# Tuning an antibody Fv against a Streptomyces ricin B lectin domain-containing protein

Target sequence: MLIRFATTGGSYVDVTGSGEHSDKNRWNCHGCGDASRSPEQSYLFRIRPDANDHAAACRAIPLT

Starting Fv: VH: QVELVQSGAEVKKPGESLKISCKGSGYTSTDYYIGWVRQAPGKGLEWMGEILLRTGTTEYSPSFQGQVTISADKSISTAYLQWSSLKASDTAMYYCARSGVSSVDIDYWGQGTLVTVSS VL: DIALTQPASVSGSPGQSITISCTGTSSNIGATDDVSWYQQHPGKAPKLMIYEVSKRASGVSNRFSGSKSGNTASLTISGLQAEDEADYYCSSVDLLEESIVFGGGTKLTVL

Predicted complex (target, then binder):
């Protein structure tokens, strides 16, 4: 796990992958189950802001 | 059949605002980044930034951060480049450019919008 | 500013091969295979020729080839033709700037 964003709903978006020198990074939301797609994987400078924007808008609370 | 069509040439005075557009067709626009590239007269290419049409997420070159605003209306497959107060040094050709989803190569370019700023 | 360095001009005769260099840093060309080459004829938009260092874009002649070694990428054009006369730009992802950077451009003249 590279980065974790807190969602508005109180869950997480996790950024995972090969790191700053790779285009093999992605994000997954534990609140709503959404993930990066289009692009599924890319550089952190693309994935990080996309993940952050999702986290700011996601109100979903994960089921326990 | 992929096509990026930009708005027409603009002649402006310093201090005026401007918003130019880039409309994509022939592909699923929400799957792609649209970038903006500046070319001052007789000069080279400069990458300004990009937007992912699906989410409105932007990334700017450090040289252009705070200098322009990139935005989109995904319902009409259109990206925008916008200045709140034009300078004479903003005189340039501006290209919109489609980036690949899994790469950063620019596979399609718009025809360009010439912006001329003079008093 | 992290610009990629290209020669300002190169020239060759029809049928010759020429090479255009593009020198960057360990934060761009040295760090990534997202290195591309664009051809721009006067008054026209740029056209993608080479991506990912050495892959030809669709419809691009096999006379165009790309490579890199260390921090320097190279575009080689074999069998020069009059239509190859244009400006050529390299580009790379830059991981420090978190952006795309272009070279200053090279004017190719076919004599």
């Amino acid at each position: 796990m590279l980065i974790r964003f807190a969602t508005t709903g109180g869950s997480y978006v996790d950024v995972t992958g090969s790191g700053e020198h790779s285009d093999k990074n992605r994000w997954n939301c534990h609140g709503c189950g959404d993930a990066s797609r289009s692009p599924e994987q890319s550089y952190l400078f693309r994935i990080r802001p996309d993940a952050n924007d999702h986290a700011a808008a996601c109100r979903a609370i994960p089921l326990t | 059949q992929v096509e990026l069509v930009q708005s027409g040439a603009e002649v402006k005075k310093p201090g005026e605002s401007l918003k130019i557009s880039c409309k994509g067709s022939g592909y699923t626009s929400t799957d792609y980044y649209i970038g903006w590239v500046r070319q001052a007269p007789g000069k080279g290419l400069e990458w300004m930034g990009e937007i992912l049409l699906r989410t409105g997420t932007t990334e700017y070159s450090p040289s252009f951060q705070g200098q322009v605003t990139i935005s989109a209306d995904k319902s009409i497959s259109t990206a925008y480049l916008q200045w709140s107060s034009l300078k004479a040094s903003d005189t340039a050709m501006y290209y919109c450019a489609r980036s690949g989803v899994s790469s950063v190569d620019i596979d399609y370019w718009g025809q360009g919008t010439l912006v001329t700023v003079s008093s | 500013d992290i610009a990629l360095t290209q020669p300002a001009s190169v020239s060759g005769s029809p049928g010759q091969s020429i090479t255009i260099s593009c020198t960057g840093t360990s934060s761009n060309i040295g760090a990534t295979d997202d290195v591309s080459w664009y051809q721009q004829h006067p008054g026209k938009a740029p056209k993608l020729m080479i991506y990912e260092v050495s892959k030809r874009a669709s419809g691009v002649s096999n006379r165009f080839s790309g490579s890199k070694s260390g921090n320097t990428a190279s575009l080689t054009i074999s069998g020069l033709q009059a239509e190859d006369e244009a400006d050529y730009y390299c580009s790379s992802v830059d991981l420090l700037e978190e952006s795309i950077v272009f070279g200053g451009g090279t004017k190719l003249t076919v004599l």

The site on this Streptomyces protein combines loop residues, including H21, D23, R37 and Y43, with helical residues, including F45, R46, P49 and D50. Binder residues are marked HC (heavy chain) or LC (light chain), and unmarked residues belong to the target. Numbering runs sequentially along each chain.

Every structure and binding effect here is computed, not observed. Each mutant is compared with the working design, initially the starting Fv, and only improvements are carried forward.

## HC T55S

HC T55, in CDR-H2, only grazes D50. What happens to binding when the binder carries HC T55S?

Result: Predicted binding improves, and this mutant becomes the working design. Serine hydrogen-bonds to D50, perhaps because losing the methyl group lets the hydroxyl turn toward the carboxylate.

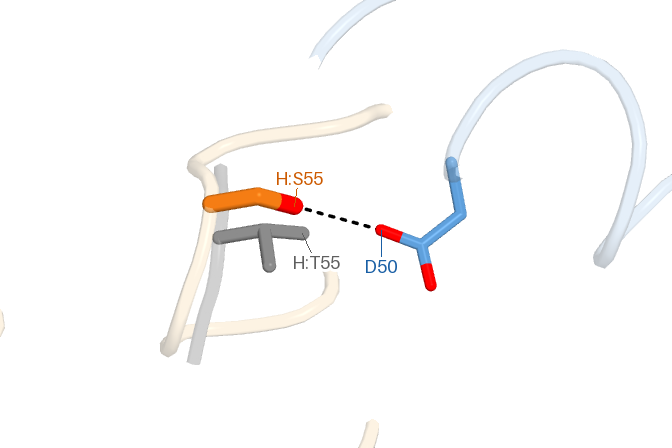
HC T55S beside D50, with the old side chain gray, the new one orange and the target blue. Each close-up shows one of several predicted models, with close polar atoms joined by dashes; the description keeps to bonds found in a majority of the models.

## HC S99R

HC S99, in CDR-H3, hydrogen-bonds to R46. How would arginine change engagement with the target?

Result: It greatly weakens modelled engagement. The hydrogen bond gives way to two neighboring positive charges, which probably repel.

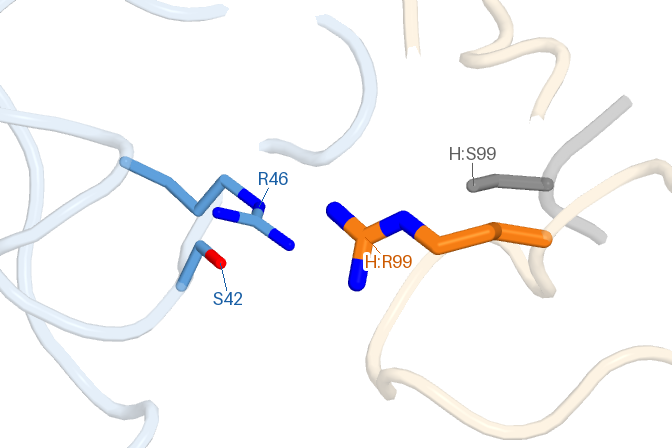
HC S99R with S42 and R46.

## HC D31W/V104Y

HC D31, in CDR-H1, pairs with R37 and touches S38, while HC V104, in CDR-H3, rests against Y43 and R46. Are two aromatics likely to strengthen binding?

Result: No, the prediction is neutral. Tryptophan lies against R37, and tyrosine adds F45 contact and a hydrogen bond to the Y43 backbone. The pose shifts and HC R54 changes salt-bridge partners, so gains and losses may cancel.

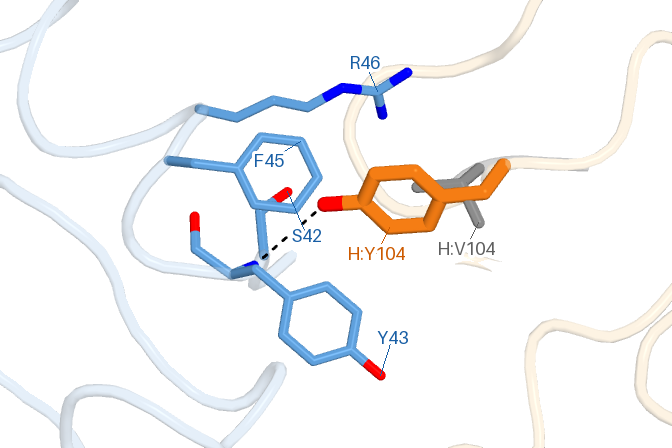
HC V104Y with S42, Y43, F45 and R46.

## HC Y33A/S99I and LC E98Y

HC Y33 and HC S99 both contact R46. LC E98, in CDR-L3, touches F45 and forms a salt bridge with R48. What happens to binding when all three change?

Result: Predicted binding deteriorates sharply. Alanine loses R46, isoleucine scarcely reaches it, and tyrosine keeps F45 without the salt bridge. Poorer support for R46 is a plausible cause, though no mutation is isolated.

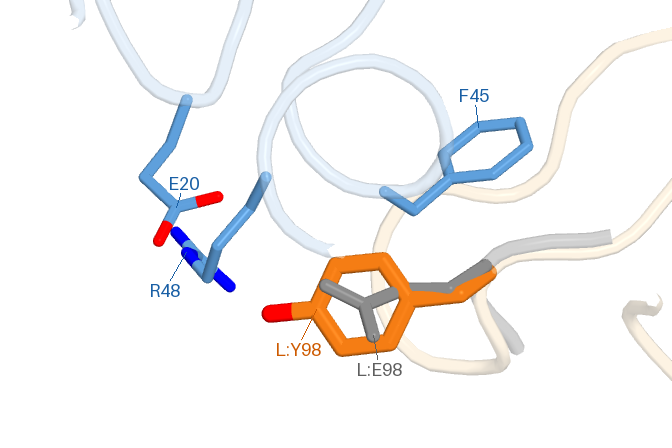
LC E98Y with E20, F45 and R48.

## LC D34F/E98Q

LC D34, in CDR-L1, hydrogen-bonds to Y43 but sits near the like-charged D23. LC E98 contacts F45 and R48. How would these uncharged replacements change engagement?

Result: They weaken computed engagement. Phenylalanine touches Y43 and glutamine bonds to the F45 backbone, but the R48 bridge goes, as do the Y43 hydrogen bonds from LC 32 and LC 34. The ring may fit poorly here.

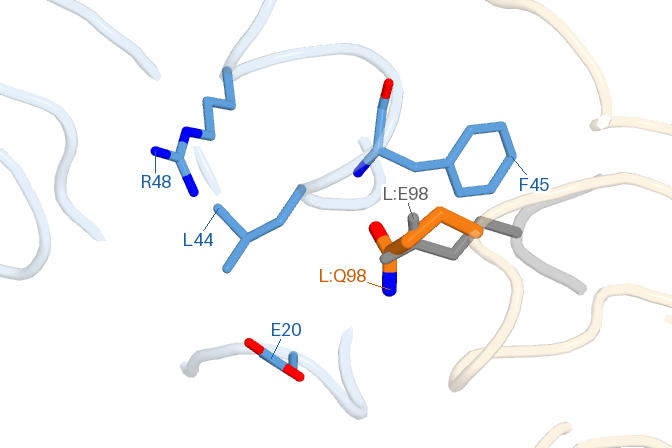
LC E98Q with E20, L44, F45 and R48.

## HC E50D and LC L95D/S99G

HC E50 forms a salt bridge with R46. In CDR-L3, LC L95 lies against H21 and Y43, and LC S99 brushes F45. Is this mutant likely to bind more strongly?

Result: No, it is predicted to bind more weakly. The R46 bridge survives, but HC S55 loses its hydrogen bond. LC D95 bonds to H21 while leaving Y43 and approaching the negative E20, possibly a poor trade.

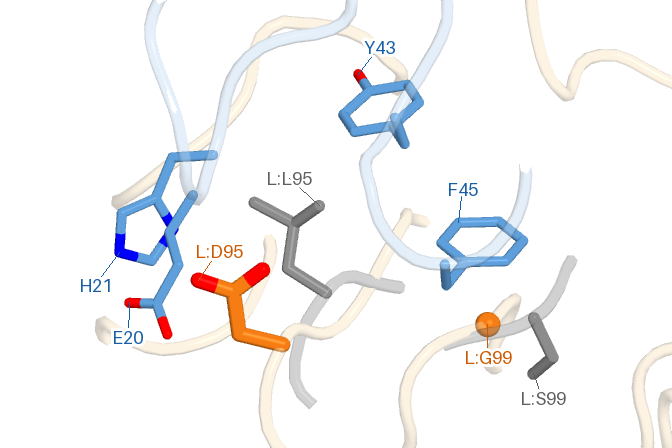
LC L95D/S99G with E20, H21, Y43 and F45.

## HC E59L

HC E59, in CDR-H2, currently touches P49. What happens to binding with leucine here?

Result: Predicted binding improves, and the mutation joins the working design. Leucine settles against F45 and R46. The ring and the arginine's hydrocarbon stem probably suit a nonpolar neighbor.

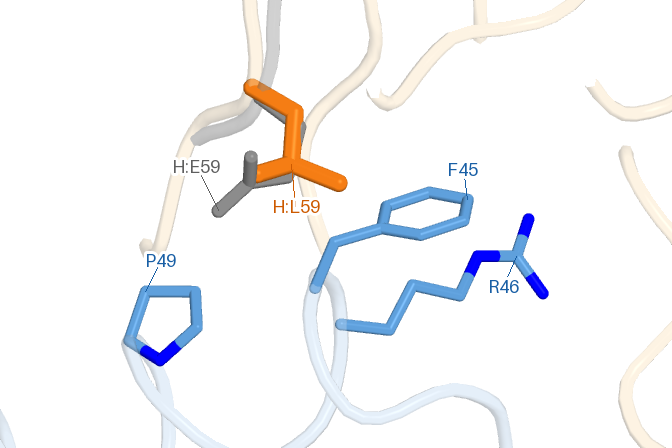
HC E59L with F45, R46 and P49.

## LC T32L/L95I

LC T32, in CDR-L1, hydrogen-bonds to Y43, and LC L95 contacts H21, Y43 and F45. How would this pair of mutations change engagement?

Result: It weakens modelled engagement. LC L32 touches H21 and Y43 without the hydrogen bond, and LC I95 retains only H21. Either loss could contribute.

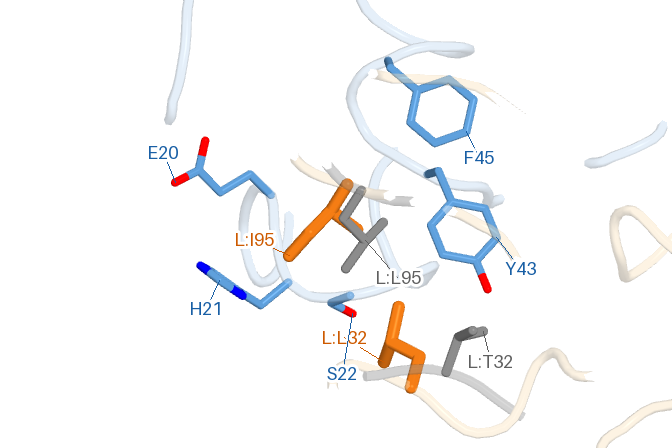
LC T32L/L95I with E20, H21, S22, Y43 and F45.

## HC V104A and LC D34R/E98M

HC V104 touches Y43 and R46, LC D34 bonds to Y43 near D23, and LC E98 contacts F45 and R48. Is this combination likely to strengthen binding?

Result: No, weaker binding is expected. Arginine pairs with D23 but also nears the positive K24. Alanine gives up most of valine's packing, and methionine keeps only F45. Together these costs seem to outweigh the new salt bridge.

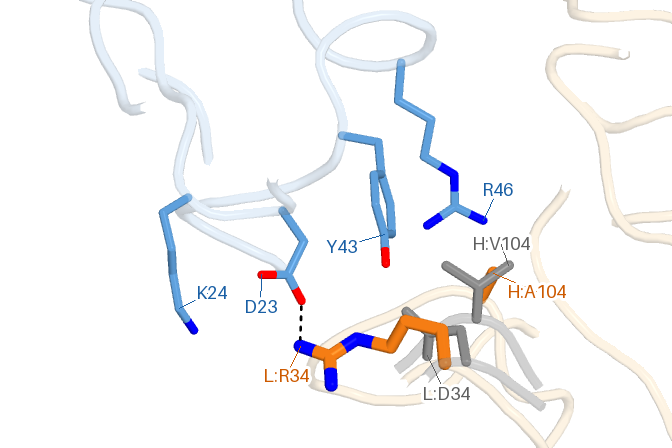
LC D34R and HC V104A with D23, K24, Y43 and R46.

## HC L52D/S55G and LC S99M

HC L52, in CDR-H2, skims S38 and D50, HC S55 bonds to D50, and LC S99 grazes F45. What happens to binding with these replacements?

Result: Predicted binding stays level. Aspartate pairs with R37 but lies near D50, while glycine and methionine make no lasting contact. Gains around R37 may offset the costs at D50.

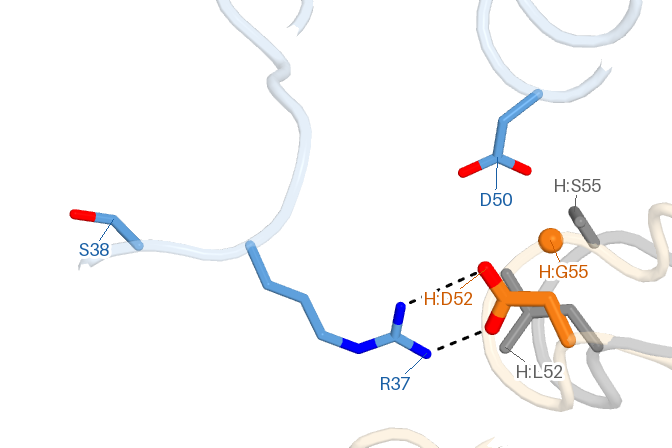
HC L52D/S55G with R37, S38 and D50.

## HC S99G

HC S99 still hydrogen-bonds to R46. How would removing its side chain change engagement?

Result: It leaves computed engagement about unchanged. Glycine has no stable contact with the target, which suggests that the serine's hydrogen bond is dispensable.

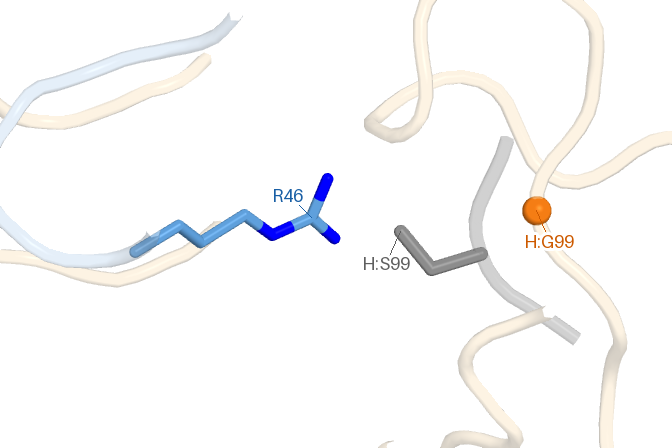
HC S99G beside R46.

## HC S99V/V101F and LC A57P

In CDR-H3, HC S99 bonds to R46 and HC V101 just reaches P39. LC A57, in CDR-L2, has no regular target contact. Is this mutant likely to bind more strongly?

Result: Yes, that is the prediction, and all three mutations enter the working design. HC F101 nestles among R37, E40, Q41, S42 and I47, and its backbone hydrogen-bonds to S42 and R46. HC V99 only grazes R46, and LC P57 stays off the interface. The contacts point to phenylalanine, but its contribution cannot be separated from the others.

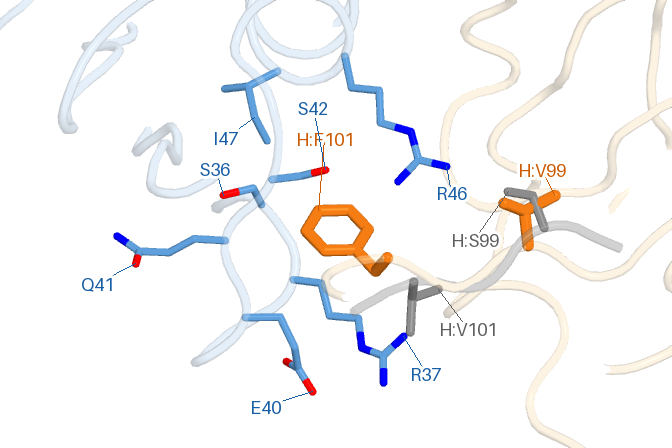
HC S99V/V101F with R37, E40, Q41, S42, R46 and I47.

## HC Y33V

HC Y33, in CDR-H1, lies against R46. What happens to binding when it becomes valine?

Result: Predicted binding deteriorates. Valine falls short of the target, and the HC G100 backbone loses its bond to R46. Alanine also loses contact at this position, so the ring's reach probably matters.

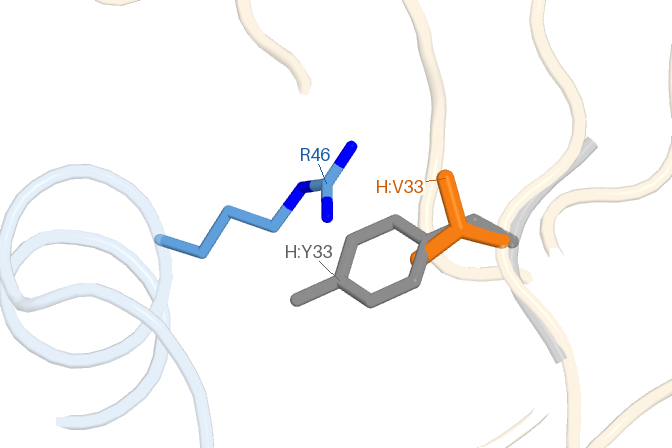
HC Y33V beside R46.

## LC L95I

LC L95 now touches H21 and Y43. How would isoleucine alone change engagement?

Result: It leaves modelled engagement much the same, although only the H21 contact remains. This casts suspicion on LC T32L in the earlier pair, though the working design has since changed.

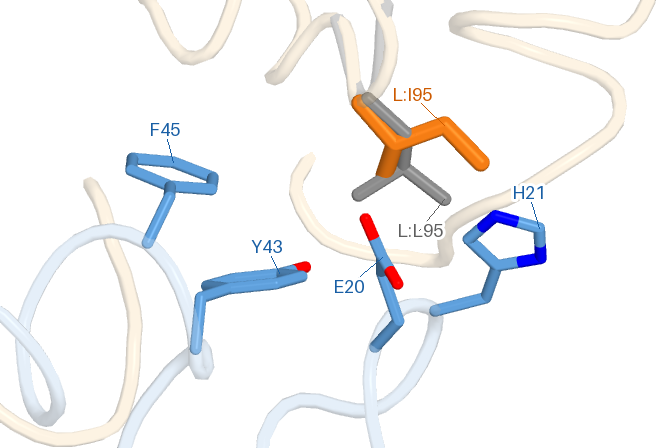
LC L95I with E20, H21, Y43 and F45.

## LC D34V/E98V

LC D34 still bonds to Y43 near D23. LC E98 touches F45 but no longer pairs with R48. Are two valines likely to strengthen binding?

Result: Yes, stronger binding is predicted, and both join the working design. LC V34 rests on Y43 and LC V98 on F45. Relief of the repulsion with D23 may outweigh the lost hydrogen bonds to Y43. Phenylalanine and arginine at LC 34 also remove that repulsion, but they are bulkier, and their mutants sacrifice an R48 bridge.

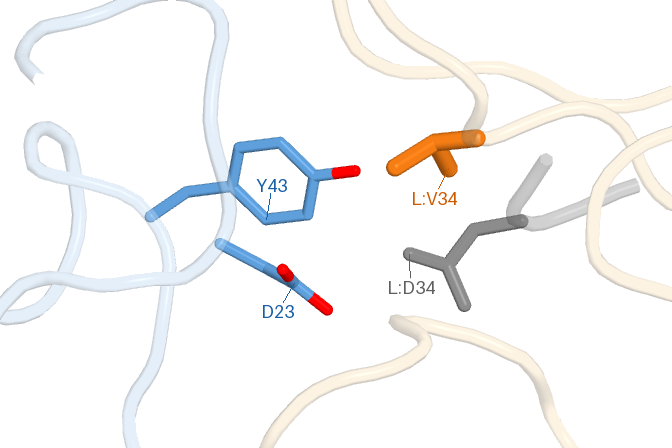
LC D34V with D23 and Y43.

## HC L52R

HC L52 makes only glancing contact with D50. What happens to binding with arginine here?

Result: Predicted binding deteriorates sharply, despite a salt bridge to D50 and a hydrogen bond to the S36 backbone. The contacts do not explain this loss.

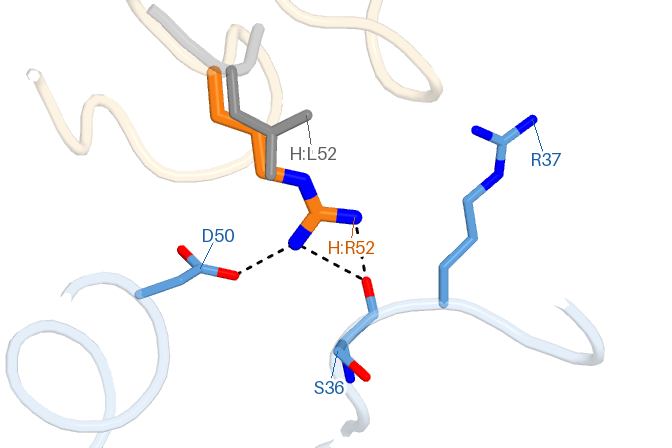
HC L52R with S36, R37 and D50.

## LC V98Y

LC V98 sits against F45. How would tyrosine change engagement?

Result: It leaves computed engagement essentially unchanged. Tyrosine touches the same residue, so its larger surface apparently adds little.

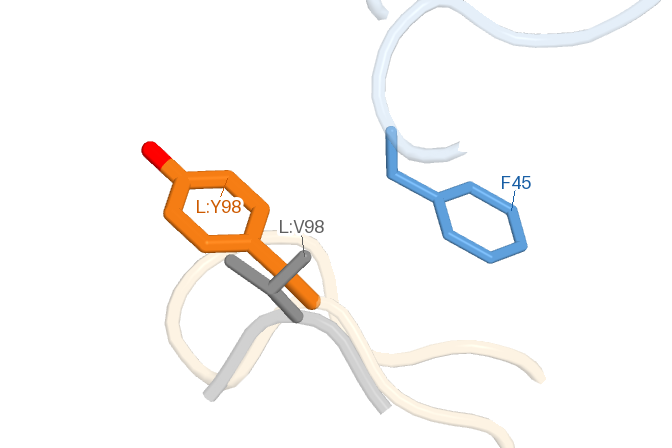
LC V98Y beside F45.

## HC T57R/L59E and LC T32L

HC T57, in CDR-H2, touches P49 and hydrogen-bonds to D50 and D53. HC L59 covers F45, R46 and P49, and LC T32 meets H21 and Y43. Is this combination likely to strengthen binding?

Result: No, much weaker binding is predicted. Arginine pairs with D53 but leaves D50, glutamate merely brushes P49, and LC L32 adds F45 contact. Undoing the favorable HC E59L probably contributes, though the other mutations may share the cost.

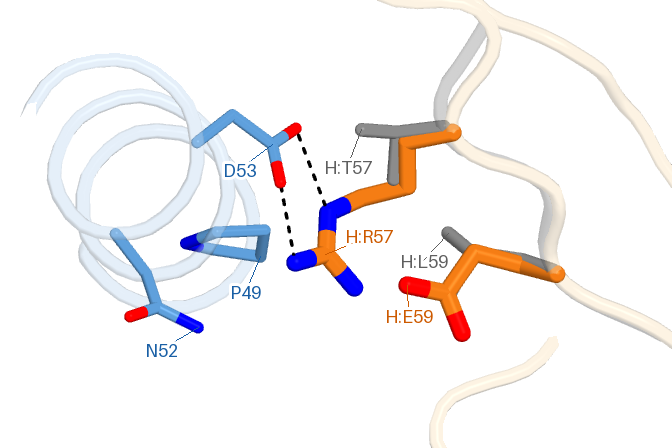
HC T57R/L59E with P49, N52 and D53, the old binder overlaid on the new pose.

## The final design

The best design carries HC T55S/E59L/S99V/V101F and LC D34V/A57P/E98V. It is predicted to bind far better than the starting Fv, and its interface is modelled with confidence.

Final sequence: VH: QVELVQSGAEVKKPGESLKISCKGSGYTSTDYYIGWVRQAPGKGLEWMGEILLRSGTTLYSPSFQGQVTISADKSISTAYLQWSSLKASDTAMYYCARVGFSSVDIDYWGQGTLVTVSS VL: DIALTQPASVSGSPGQSITISCTGTSSNIGATDVVSWYQQHPGKAPKLMIYEVSKRPSGVSNRFSGSKSGNTASLTISGLQAEDEADYYCSSVDLLEVSIVFGGGTKLTVL

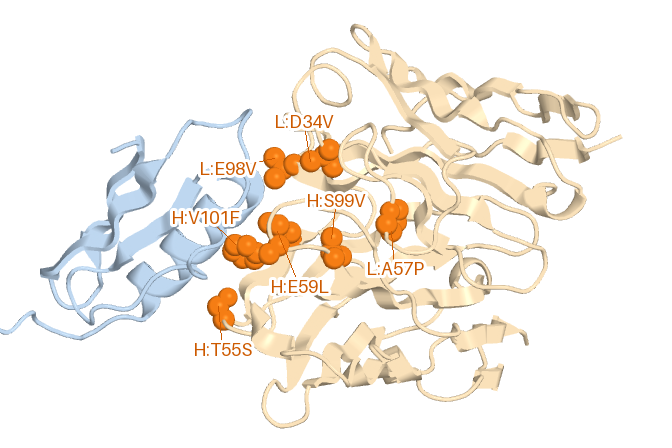
The final complex, with the target pale blue, the binder pale orange and the changed side chains as orange spheres.

## What does this target want from a binder?

The predictions favor surrounding R46 with an aromatic ring at HC 33, an acid at HC 50, leucine at HC 59 and hydrogen bonds from the CDR-H3 backbone. They also favor a combination that lays HC F101 along the loop from R37 to S42, with a compact, uncharged residue at HC 99.

D50 and D53 suit small hydroxyl side chains at HC 55 and HC 57. Y43 and F45 suit modest nonpolar ones, such as valine at HC 104, LC 34 and LC 98, where aromatics bring no evident predicted gain.

The predictions disfavor arginine at HC 52 or HC 99, shrinking HC Y33 and restoring glutamate at HC 59. Less certainly, they disfavor leucine at LC 32 and an acid at LC 95. A new salt bridge alone is a poor guide to predicted binding, so weigh it against the packing it displaces and the charges nearby.